Mutating a nanobody against a bacterial recombinase

The target is a bacterial tyrosine-type recombinase/integrase: MLAWADIRPGDILKATRKTNYARVDAKDLPRLLNQIEVYPGAHVTRLAMKLMALTFVRTGELIGARWEEFDLPAARWDIPAERMKMRTPHIVPLATQTLEVLGMLRELSGNSEWVFPGDRNAKQHMSNNTILKCLERMGYKGEMTGHGFRGLASTILHEQGYAHEHIELQLAHAPRNAVSAAYNHALHLKARAKMMQDWTDFLELAQRGGKILPFEGAAA

The starting nanobody, numbered sequentially rather than by an antibody scheme, is: QVQLVESGGGLVQAGGSLRLSCAASGSISSIYLMGWYRQAPGKQRDFLAVIEDDGSTNYADSVKGRFTISRDNAKNTAYLQMNSLKVEDTAVYYCAALVDGDYLRLYWGQGTQVTVSS

Predicted starting complex, target first:
């Protein structure tokens, strides 16, 4: 049993989000993002990891993405309710950098129903473990997972002063005080689009400032 | 609280040079990265250059060889030396910084106009 009873509720929320799924923090981002850029696997796999960081959706939501869910001229990704943990539709505003990644993915998989087709069977989507295995090969076993991007984004965006409600909506978390949850996924879209653009700007500057080192994974 | 202030913008003839400065002030423990972006009317903001606190640099391909970023850590100031300017370099130039404190934060300057005339 964890000793949560000795911690005040506010302390629990901050401590839990900071430590549960990632030991990687914002200062590790330049290295992590550059390791992704030089990862020697398939180009689709590198782009999946980039899109995970840029959108911080759940791994299952990402790898199961279908091209029909995207409206690229409108810069939004609409994830249908049946694919969401909360069974409510989710809107992901697409920043400039995210649209660039999707443009590259369209050249690779635009003829598939899947954004991320499976390596051995293109009629299925990418394996649930692919991103985790890549992070392990980069040296992040036990330190970072696909879910870890969500905790990292939440922490950074809160520290940078974005509204808690906007962050929680973008994480597709259940509303704390929901009288009706039916339309919450569409609330504050203009502010969330700005936040997602700022998030991707932050990641871009961090990645461009980090040193580009040769990939050093044993099996690469 | 950190504030970034750009200076050195203005009007210059094609082929000319201009030097931009970005001074950071406020409660600064250290600045990990300083960088430059630009935005032309009706276009997306473009990355230009970034410099780490150890002097390491990266450049966008579009400006490599013409632009040089540098920094003075004692003054918390970054510079962008722009040579061989072209009309298409006309834009508002923005400074950005990742400031290292209790956590890493991104700050932006207000921007400075650069106009290159033919």
């Amino acid at each position: 049993m964890l000793a949560w009873a000795d911690i005040r509720p506010g302390d629990i929320l901050k401590a839990t989000r900071k430590t549960n799924y990632a030991r990687v923090d914002a200062k590790d981002l330049p290295r992590l993002l550059n390791q992704i850029e030089v990862y020697p696997g398939a180009h689709v796999t590198r782009l999946a990891m980039k899109l995970m960081a840029l959108t911080f959706v759940r791994t299952g939501e990402l790898i199961g993405a279908r091209w029909e869910e995207f409206d690229l001229p409108a810069a939004r990704w609409d994830i249908p309710a049946e694919r969401m943990k909360m069974r409510t539709p989710h809107i992901v505003p697409l920043a400039t950098q995210t649209l660039e990644v999707l443009g590259m993915l369209r050249e690779l998989s635009g003829n598939s129903e899947w954004v991320f087709p499976g390596d051995r069977n293109a009629k299925q989507h990418m394996s649930n473990n692919t991103i985790l295995k890549c992070l392990e090969r980069m040296g992040y076993k036990g330190e970072m997972t696909g879910h870890g991007f969500r905790g990292l984004a939440s922490t950074i965006l809160h520290e940078q002063g974005y509204a808690h409600e906007h962050i929680e909506l973008q994480l597709a978390h259940a509303p704390r005080n929901a009288v009706s949850a039916a339309y919450n996924h569409a609330l504050h879209l203009k502010a969330r689009a700005k936040m997602m653009q700022d998030w991707t700007d932050f990641l871009e500057l961090a990645q461009r400032g980090g040193k580009i080192l040769p990939f050093e994974g044993a099996a690469a | 609280q950190v504030q970034l202030v750009e200076s050195g913008g203005g009007l210059v003839q094609a082929g000319g040079s201009l030097r931009l400065s970005c001074a950071a002030s406020g409660s600064i423990s250290s600045i990990y990265l300083m960088g430059w972006y630009r935005q032309a009317p009706g276009k997306q903001r473009d990355f230009l250059a970034v410099i780490e606190d150890d002097g390491s640099t990266n450049y966008a391909d579009s400006v490599k060889g013409r632009f040089t970023i540098s920094r003075d850590n004692a003054k918390n100031t970054a510079y962008l030396q722009m040579n061989s300017l072209k009309v298409e370099d006309t834009a508002v130039y923005y400074c950005a910084a990742l400031v290292d404190g209790d956590y890493l934060r991104l700050y932006w300057g207000q921007g400075t106009q650069v106009t290159v005339s033919s």

All structures here are computer models, and all effects on binding are predicted from them rather than measured.

Step 1. E52Q is predicted to improve binding greatly. In the binder's CDR2, Glu52 only rests against target Gly209, whereas Gln52 forms a hydrogen bond to that residue's backbone. Gly209 lies at the end of a helix, where backbone carbonyls tend to be exposed. An amide can donate a hydrogen bond to such a group and a charged carboxylate cannot, which probably explains the gain. The mutant becomes the incumbent, the best design so far and the base for the next step.

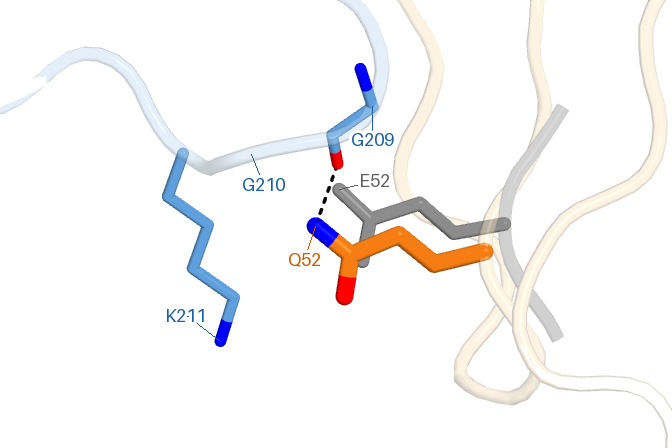
E52Q beside target Gly209, Gly210 and Lys211, with the old side chain gray, the new one orange and the target residues blue. Throughout, dashed lines are the polar contacts of just the one model drawn; the text counts only contacts that most of the models share.

Step 2. Q52N/L98I is expected to give a stronger binder. The shorter Asn52 keeps the hydrogen bond and also packs against target Gly209 and Lys211. In CDR3, Ile98 covers the same hydrophobic target patch as Leu98 did: Phe202, Leu205 and Ala206. Nearby contacts rearrange, and binder Asp100 loses its salt bridge to target Lys27. These conservative mutations may refine the fit, though their contributions cannot be separated. Both are carried forward.

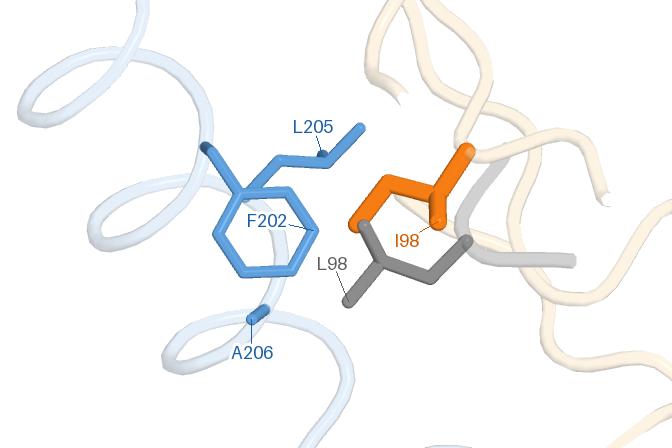
L98I against target Phe202, Leu205 and Ala206.

Step 3. With Y32P/L33I/S56D, binding is predicted to improve. In CDR1, Pro32 gives up the tyrosine's contact with target Pro214, while Ile33 reaches target Ala206 and Gly209 as well as Leu205. In CDR2, Asp56 packs against target Lys211, which serine only grazed, bringing opposite charges near each other. Binder Asp100 regains its salt bridge, although binder Arg45 loses its own to target Asp201 and Asn52 loses its extra packing. Fuller coverage of the helix and charge complementarity may both help. All three mutations join the incumbent.

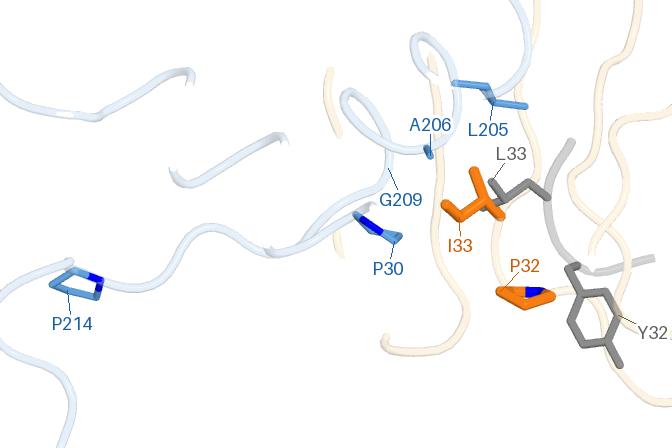
L33I and Y32P with target Pro30, Leu205, Ala206, Gly209 and Pro214.

Step 4. V50E is predicted to impair binding severely. Val50 in CDR2 sits against target Leu205, Arg208 and Gly209, and the glutamate mutant cannot be placed on the target with confidence. A nearby arginine might seem to invite an acid, but the cost of burying a charge beside Leu205 probably outweighs any attraction. The incumbent keeps valine.

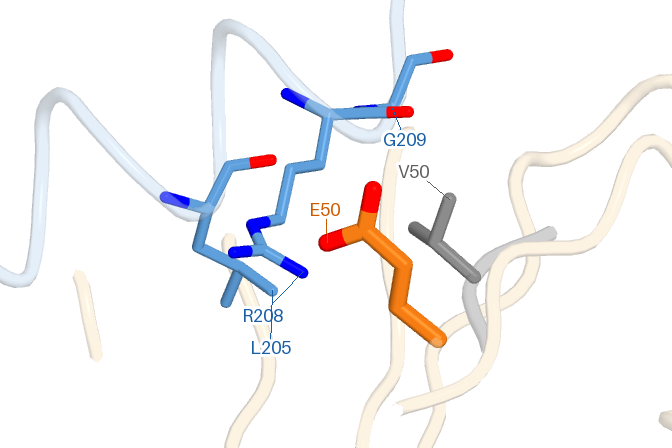
V50E with target Leu205, Arg208 and Gly209.

Step 5. N58P leaves predicted binding about the same. Asn58 in CDR2 forms a hydrogen bond to the backbone of target Arg208, a residue that proline only brushes. Either this bond contributes little or proline compensates in a way the contacts do not show. The mutation is not adopted.

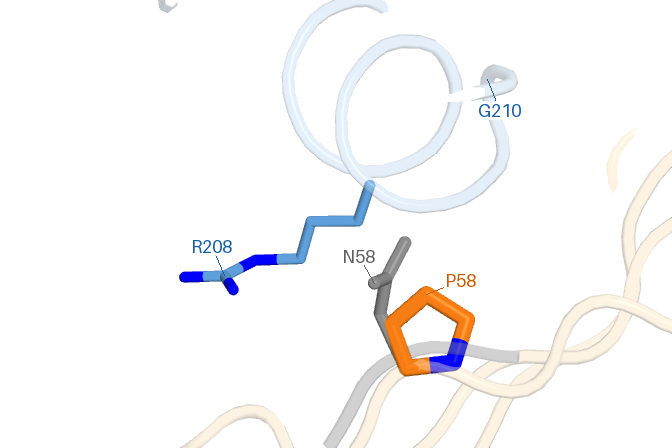
N58P near target Arg208 and Gly210.

Step 6. The G35S/I98T mutant is expected to be a much weaker binder. In the incumbent, Gly35 of CDR1 lies just within reach of target Leu205, and Ile98 covers the hydrophobic patch around it. The mutant has no reliable bound model. Threonine offers less nonpolar surface, and serine may crowd a space that glycine leaves open, so either could be responsible. Both are discarded.

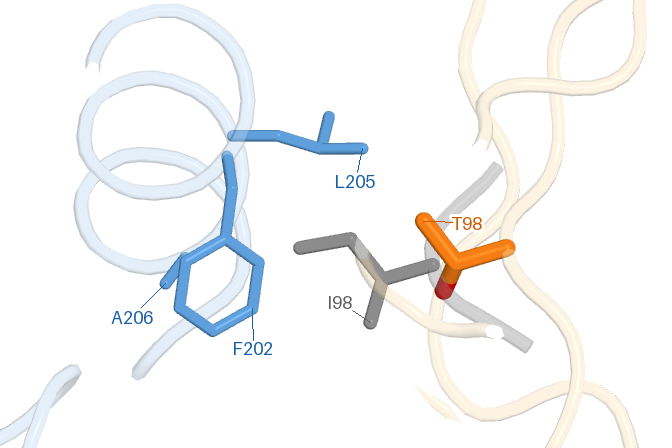
I98T with target Phe202, Leu205 and Ala206.

Step 7. N52L/D54E/L104E is predicted to impair binding greatly. No trustworthy complex emerges, so only the old contacts offer clues. Leucine cannot reproduce the side-chain hydrogen bond from Asn52 to target Gly209. Glu104 puts a charge where the CDR3 leucine lay against target Ala26, Lys27 and Phe202. Binder Asp54 hardly reached target Lys211, making its replacement the least likely cause. The incumbent stands.

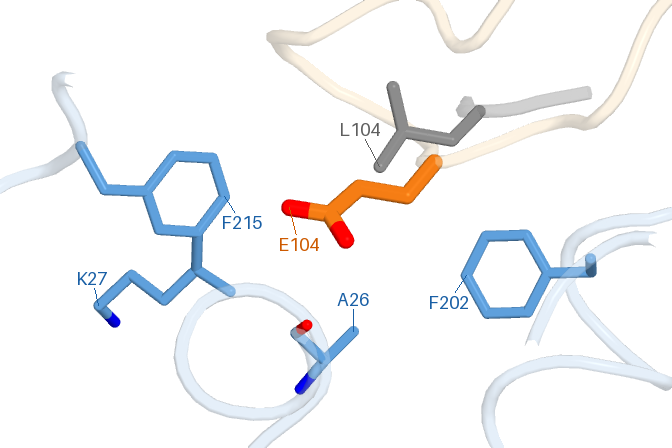
L104E with target Ala26, Lys27, Phe202 and Phe215.

Step 8. A much weaker binder is expected from I33P/D56G/L106M. Pro33 loses the isoleucine's hold on target Leu205, Ala206 and Gly209, and Gly56 lets go of target Lys211. In CDR3, Met106 keeps target Asp201 and Phe202 and adds Leu205. The nanobody shifts, gaining salt bridges through its framework Arg45 while CDR3 loses contacts with target Gln160. The new interactions apparently cannot repay losses spread across the binding loops, and none of the mutations is kept.

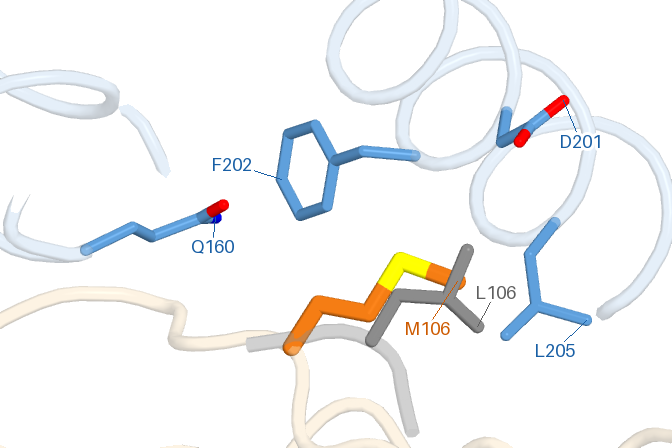
L106M among target Gln160, Asp201, Phe202 and Leu205.

Step 9. V50T/Y103A/L106A makes little difference to predicted binding. Thr50 trades contact with target Leu205 for a hydrogen bond to the Arg208 backbone. In CDR3, Ala103 still touches target Glu159 and Gln160, and Ala106 retains Phe202 but not Asp201. Elsewhere, binder Tyr37 and Asn58 gain hydrogen bonds while Asn52 loses its own. Gains and losses may cancel, or the large side chains at 103 and 106 may be dispensable. The incumbent is unchanged.

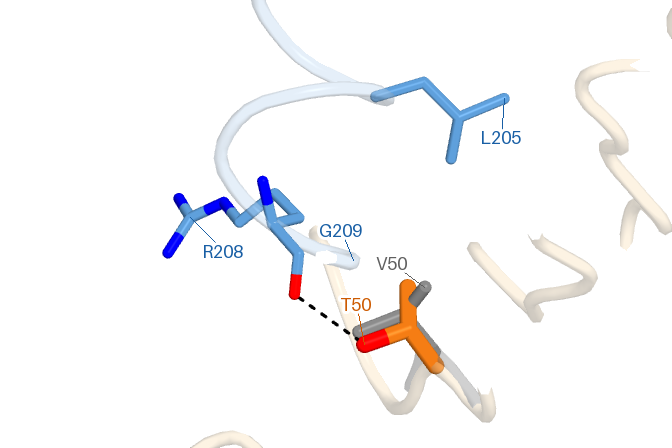
V50T beside target Leu205, Arg208 and Gly209.

Step 10. R105I is expected to produce a much weaker binder. Arg105 in CDR3 lies against target Gln160 and forms a hydrogen bond to its backbone, whereas isoleucine scarcely reaches Glu159 or Gln160. Its binder neighbors suffer too: Tyr103 stops packing against Gln160, and the Leu104 backbone loses its hydrogen bond to that residue. Since this mutation comes alone, it is good evidence that the long, hydrogen-donating arginine anchors this stretch of loop. Arg105 stays.

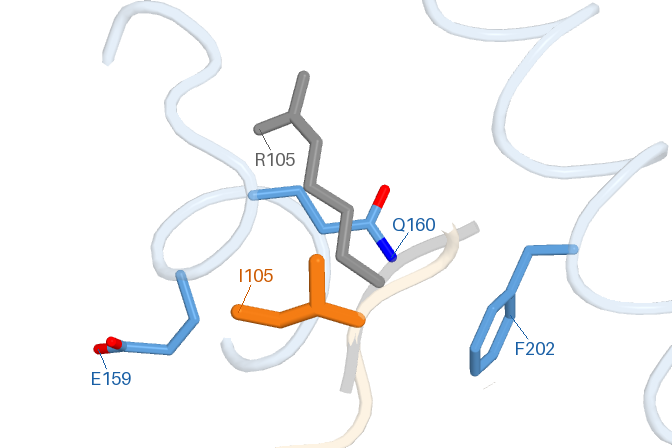
R105I with target Glu159, Gln160 and Phe202.

Step 11. Predicted binding is essentially unchanged by D100E. Either acid at this CDR3 position forms a salt bridge with target Lys27, whose flexible side chain presumably accommodates the extra methylene group. The incumbent retains aspartate.

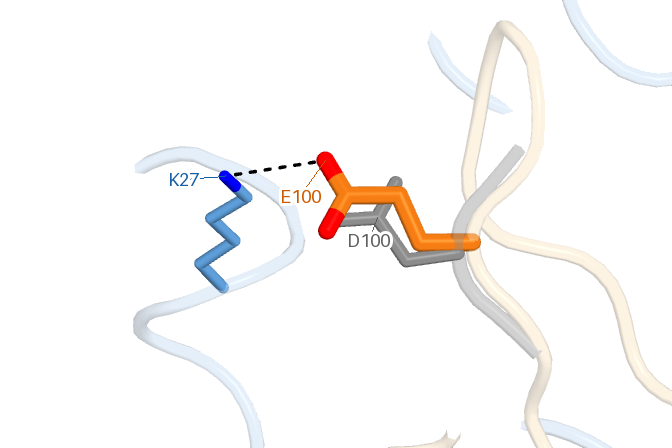
D100E opposite target Lys27.

Step 12. The L104R mutant is expected to bind about as well as the incumbent. Arginine preserves the leucine's packing against target Ala26, Lys27 and Phe202, along with the hydrogen bond from its own backbone to target Gln160. Its long aliphatic stem can probably stand in for leucine. Elsewhere in the binder, Asp100 loses its salt bridge and Arg45 gains one to target Asp201. The mutation is not carried forward.

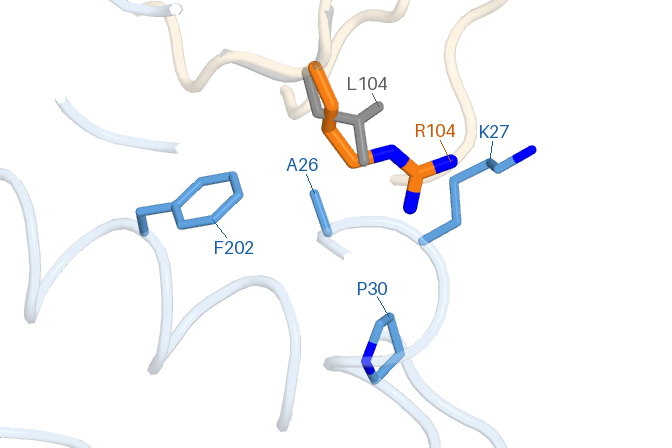
L104R with target Ala26, Lys27, Pro30 and Phe202.

Step 13. I33F/D56E is predicted to be roughly neutral for binding. Phe33 keeps the isoleucine's contacts and extends to target Pro30, while Glu56 meets target Lys211 as aspartate did. Binder Tyr37 gains a hydrogen bond to target Glu204, but Asn52 loses its bond to target Gly209. Position 33 seems to have room for a ring without clearly profiting from it. The incumbent remains.

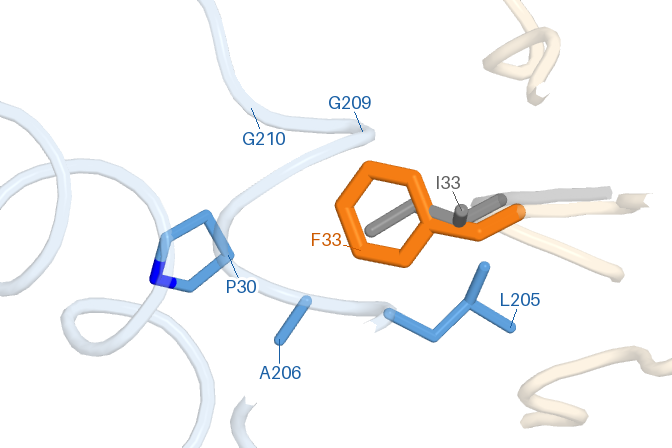
I33F with target Pro30, Leu205, Ala206 and Gly209.

Step 14. I33Y/R105S is predicted to impair binding. Tyr33 touches the same target residues as phenylalanine did, while Ser105 loses the arginine's hydrogen bond and only skims target Gln160 and Phe202. Steps 10 and 13 point to the loss of arginine as the likelier cause, although a cost from the tyrosine hydroxyl cannot be excluded. Neither mutation is kept.

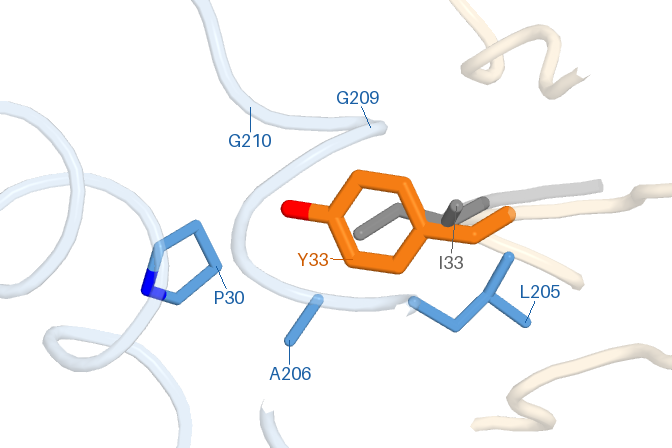
I33Y with target Pro30, Leu205, Ala206 and Gly209.

Step 15. D56L has no appreciable effect on predicted binding. Leucine maintains contact with target Lys211 and adds Gly210, and binder Arg45 picks up its salt bridge to target Asp201. A negative charge at 56 therefore appears unnecessary, perhaps because packing along the lysine's hydrocarbon chain serves equally well. Asp56 stays in the incumbent.

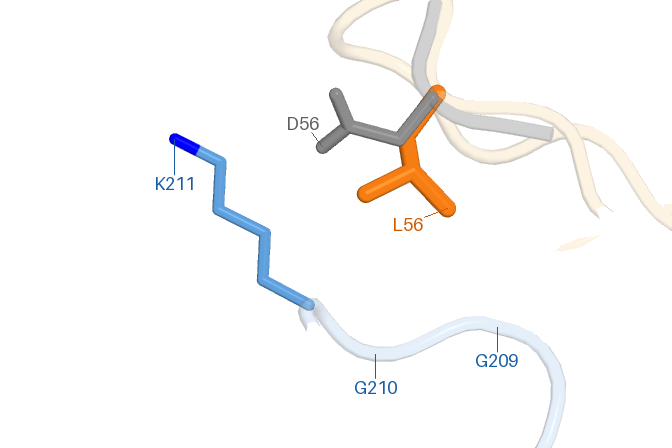
D56L beside target Gly209, Gly210 and Lys211.

Step 16. The D100S/L104R/L106F mutant is expected to be a weaker binder. Ser100 loses the salt bridge to target Lys27, and the nanobody settles into a different position. Arg104 leaves its former site to pair with target Asp25 and touch Thr155 and Glu159. Phe106 now meets target Gln160, against which binder Tyr103 and Arg105 no longer pack. Because L104R alone was tolerated even without the Lys27 bridge, the bulky Phe106 may be what displaces the loop, though no step isolates it. The set is rejected.

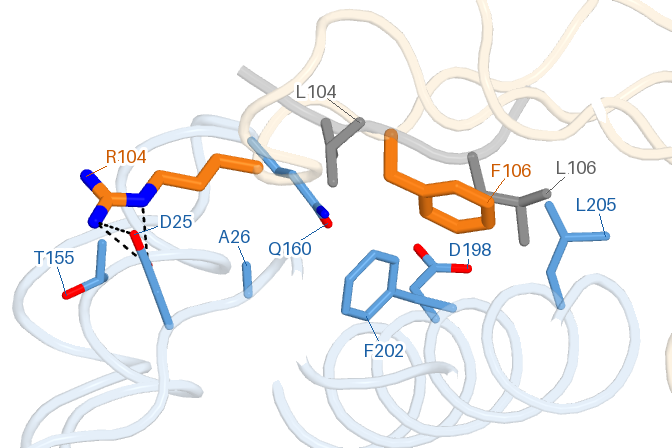
L104R and L106F with target Asp25, Ala26, Thr155, Gln160, Phe202 and Leu205.

Step 17. V50Q/Y103N is predicted to impair binding. Gln50 and Asn103 gain hydrogen bonds to the backbones of target Arg208 and Glu159, respectively, but packing thins. Target Leu205 loses contact with binder residues 50 and 37, Gln160 with residue 103, and Phe202 with Leu104. Similar losses at Leu205 were tolerated in step 9, so the difference may lie in glutamine's greater length or in the looser CDR3. The incumbent holds.

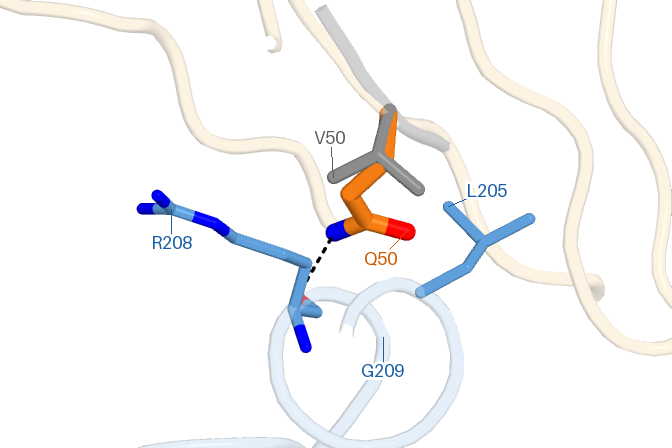
V50Q beside target Leu205, Arg208 and Gly209.

Step 18. A weaker binder is expected from D56Q/Y103I/L104Q. Gln56 makes only glancing contact with target Lys211 and Ile212, while Ile103 preserves the tyrosine's contacts. Gln104 keeps its backbone hydrogen bond and still touches target Ala26, but no longer Lys27 or Phe202. Binder Asp100 also loses its salt bridge. Poorer nonpolar packing at 104 is a plausible cause, possibly compounded by the change at 56. These mutations are dropped.

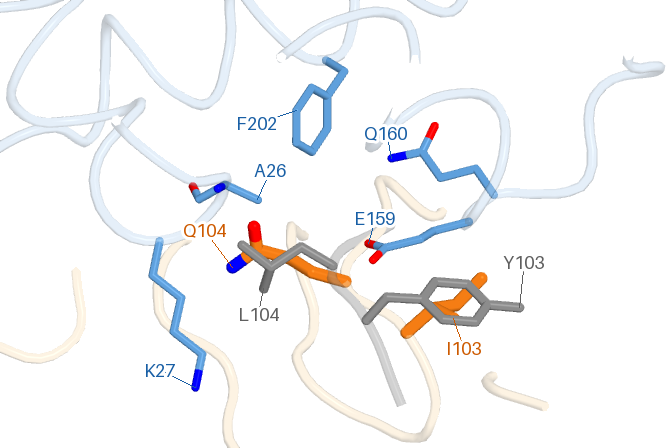
L104Q and Y103I with target Ala26, Lys27, Glu159, Gln160 and Phe202.

The best design overall is the incumbent from step 3, which carries Y32P/L33I/E52N/S56D/L98I and is expected to be a much stronger binder than the starting nanobody. Its sequence is: QVQLVESGGGLVQAGGSLRLSCAASGSISSIPIMGWYRQAPGKQRDFLAVINDDGDTNYADSVKGRFTISRDNAKNTAYLQMNSLKVEDTAVYYCAAIVDGDYLRLYWGQGTQVTVSS

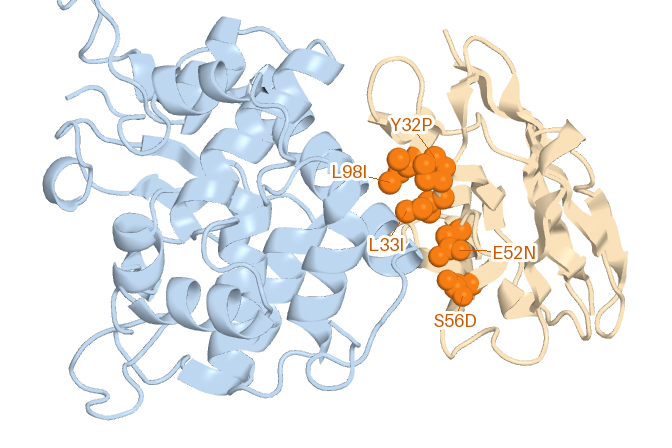
The final complex, with the target pale blue, the binder pale orange and the side chains that differ from the start shown as orange spheres.

The predictions favor a binder that covers the target's helical face at Phe202, Leu205, Ala206 and Gly209 with nonpolar side chains. Binder Ile33, Val50 and Ile98 supply much of this cover, with apparent room for phenylalanine at 33 or the compact threonine at 50. Position 104 suits a side chain with enough hydrocarbon to reach target Phe202, whether leucine or arginine.

Around this patch, the predictions favor hydrogen-bond donors facing the target backbone: an amide at binder position 52 for Gly209, and arginine at 105 for Gln160. Single mutations support both preferences. Binder positions 56, 58 and 103 appear more permissive, and either acid serves at 100.

The clearest things to avoid are glutamate at 50 or 52 and the loss of Arg105. On the less certain evidence of combined mutations, the predictions also disfavor proline at 33, added bulk at 35 or 106, glutamine at 50, threonine at 98, and glutamate or glutamine at 104.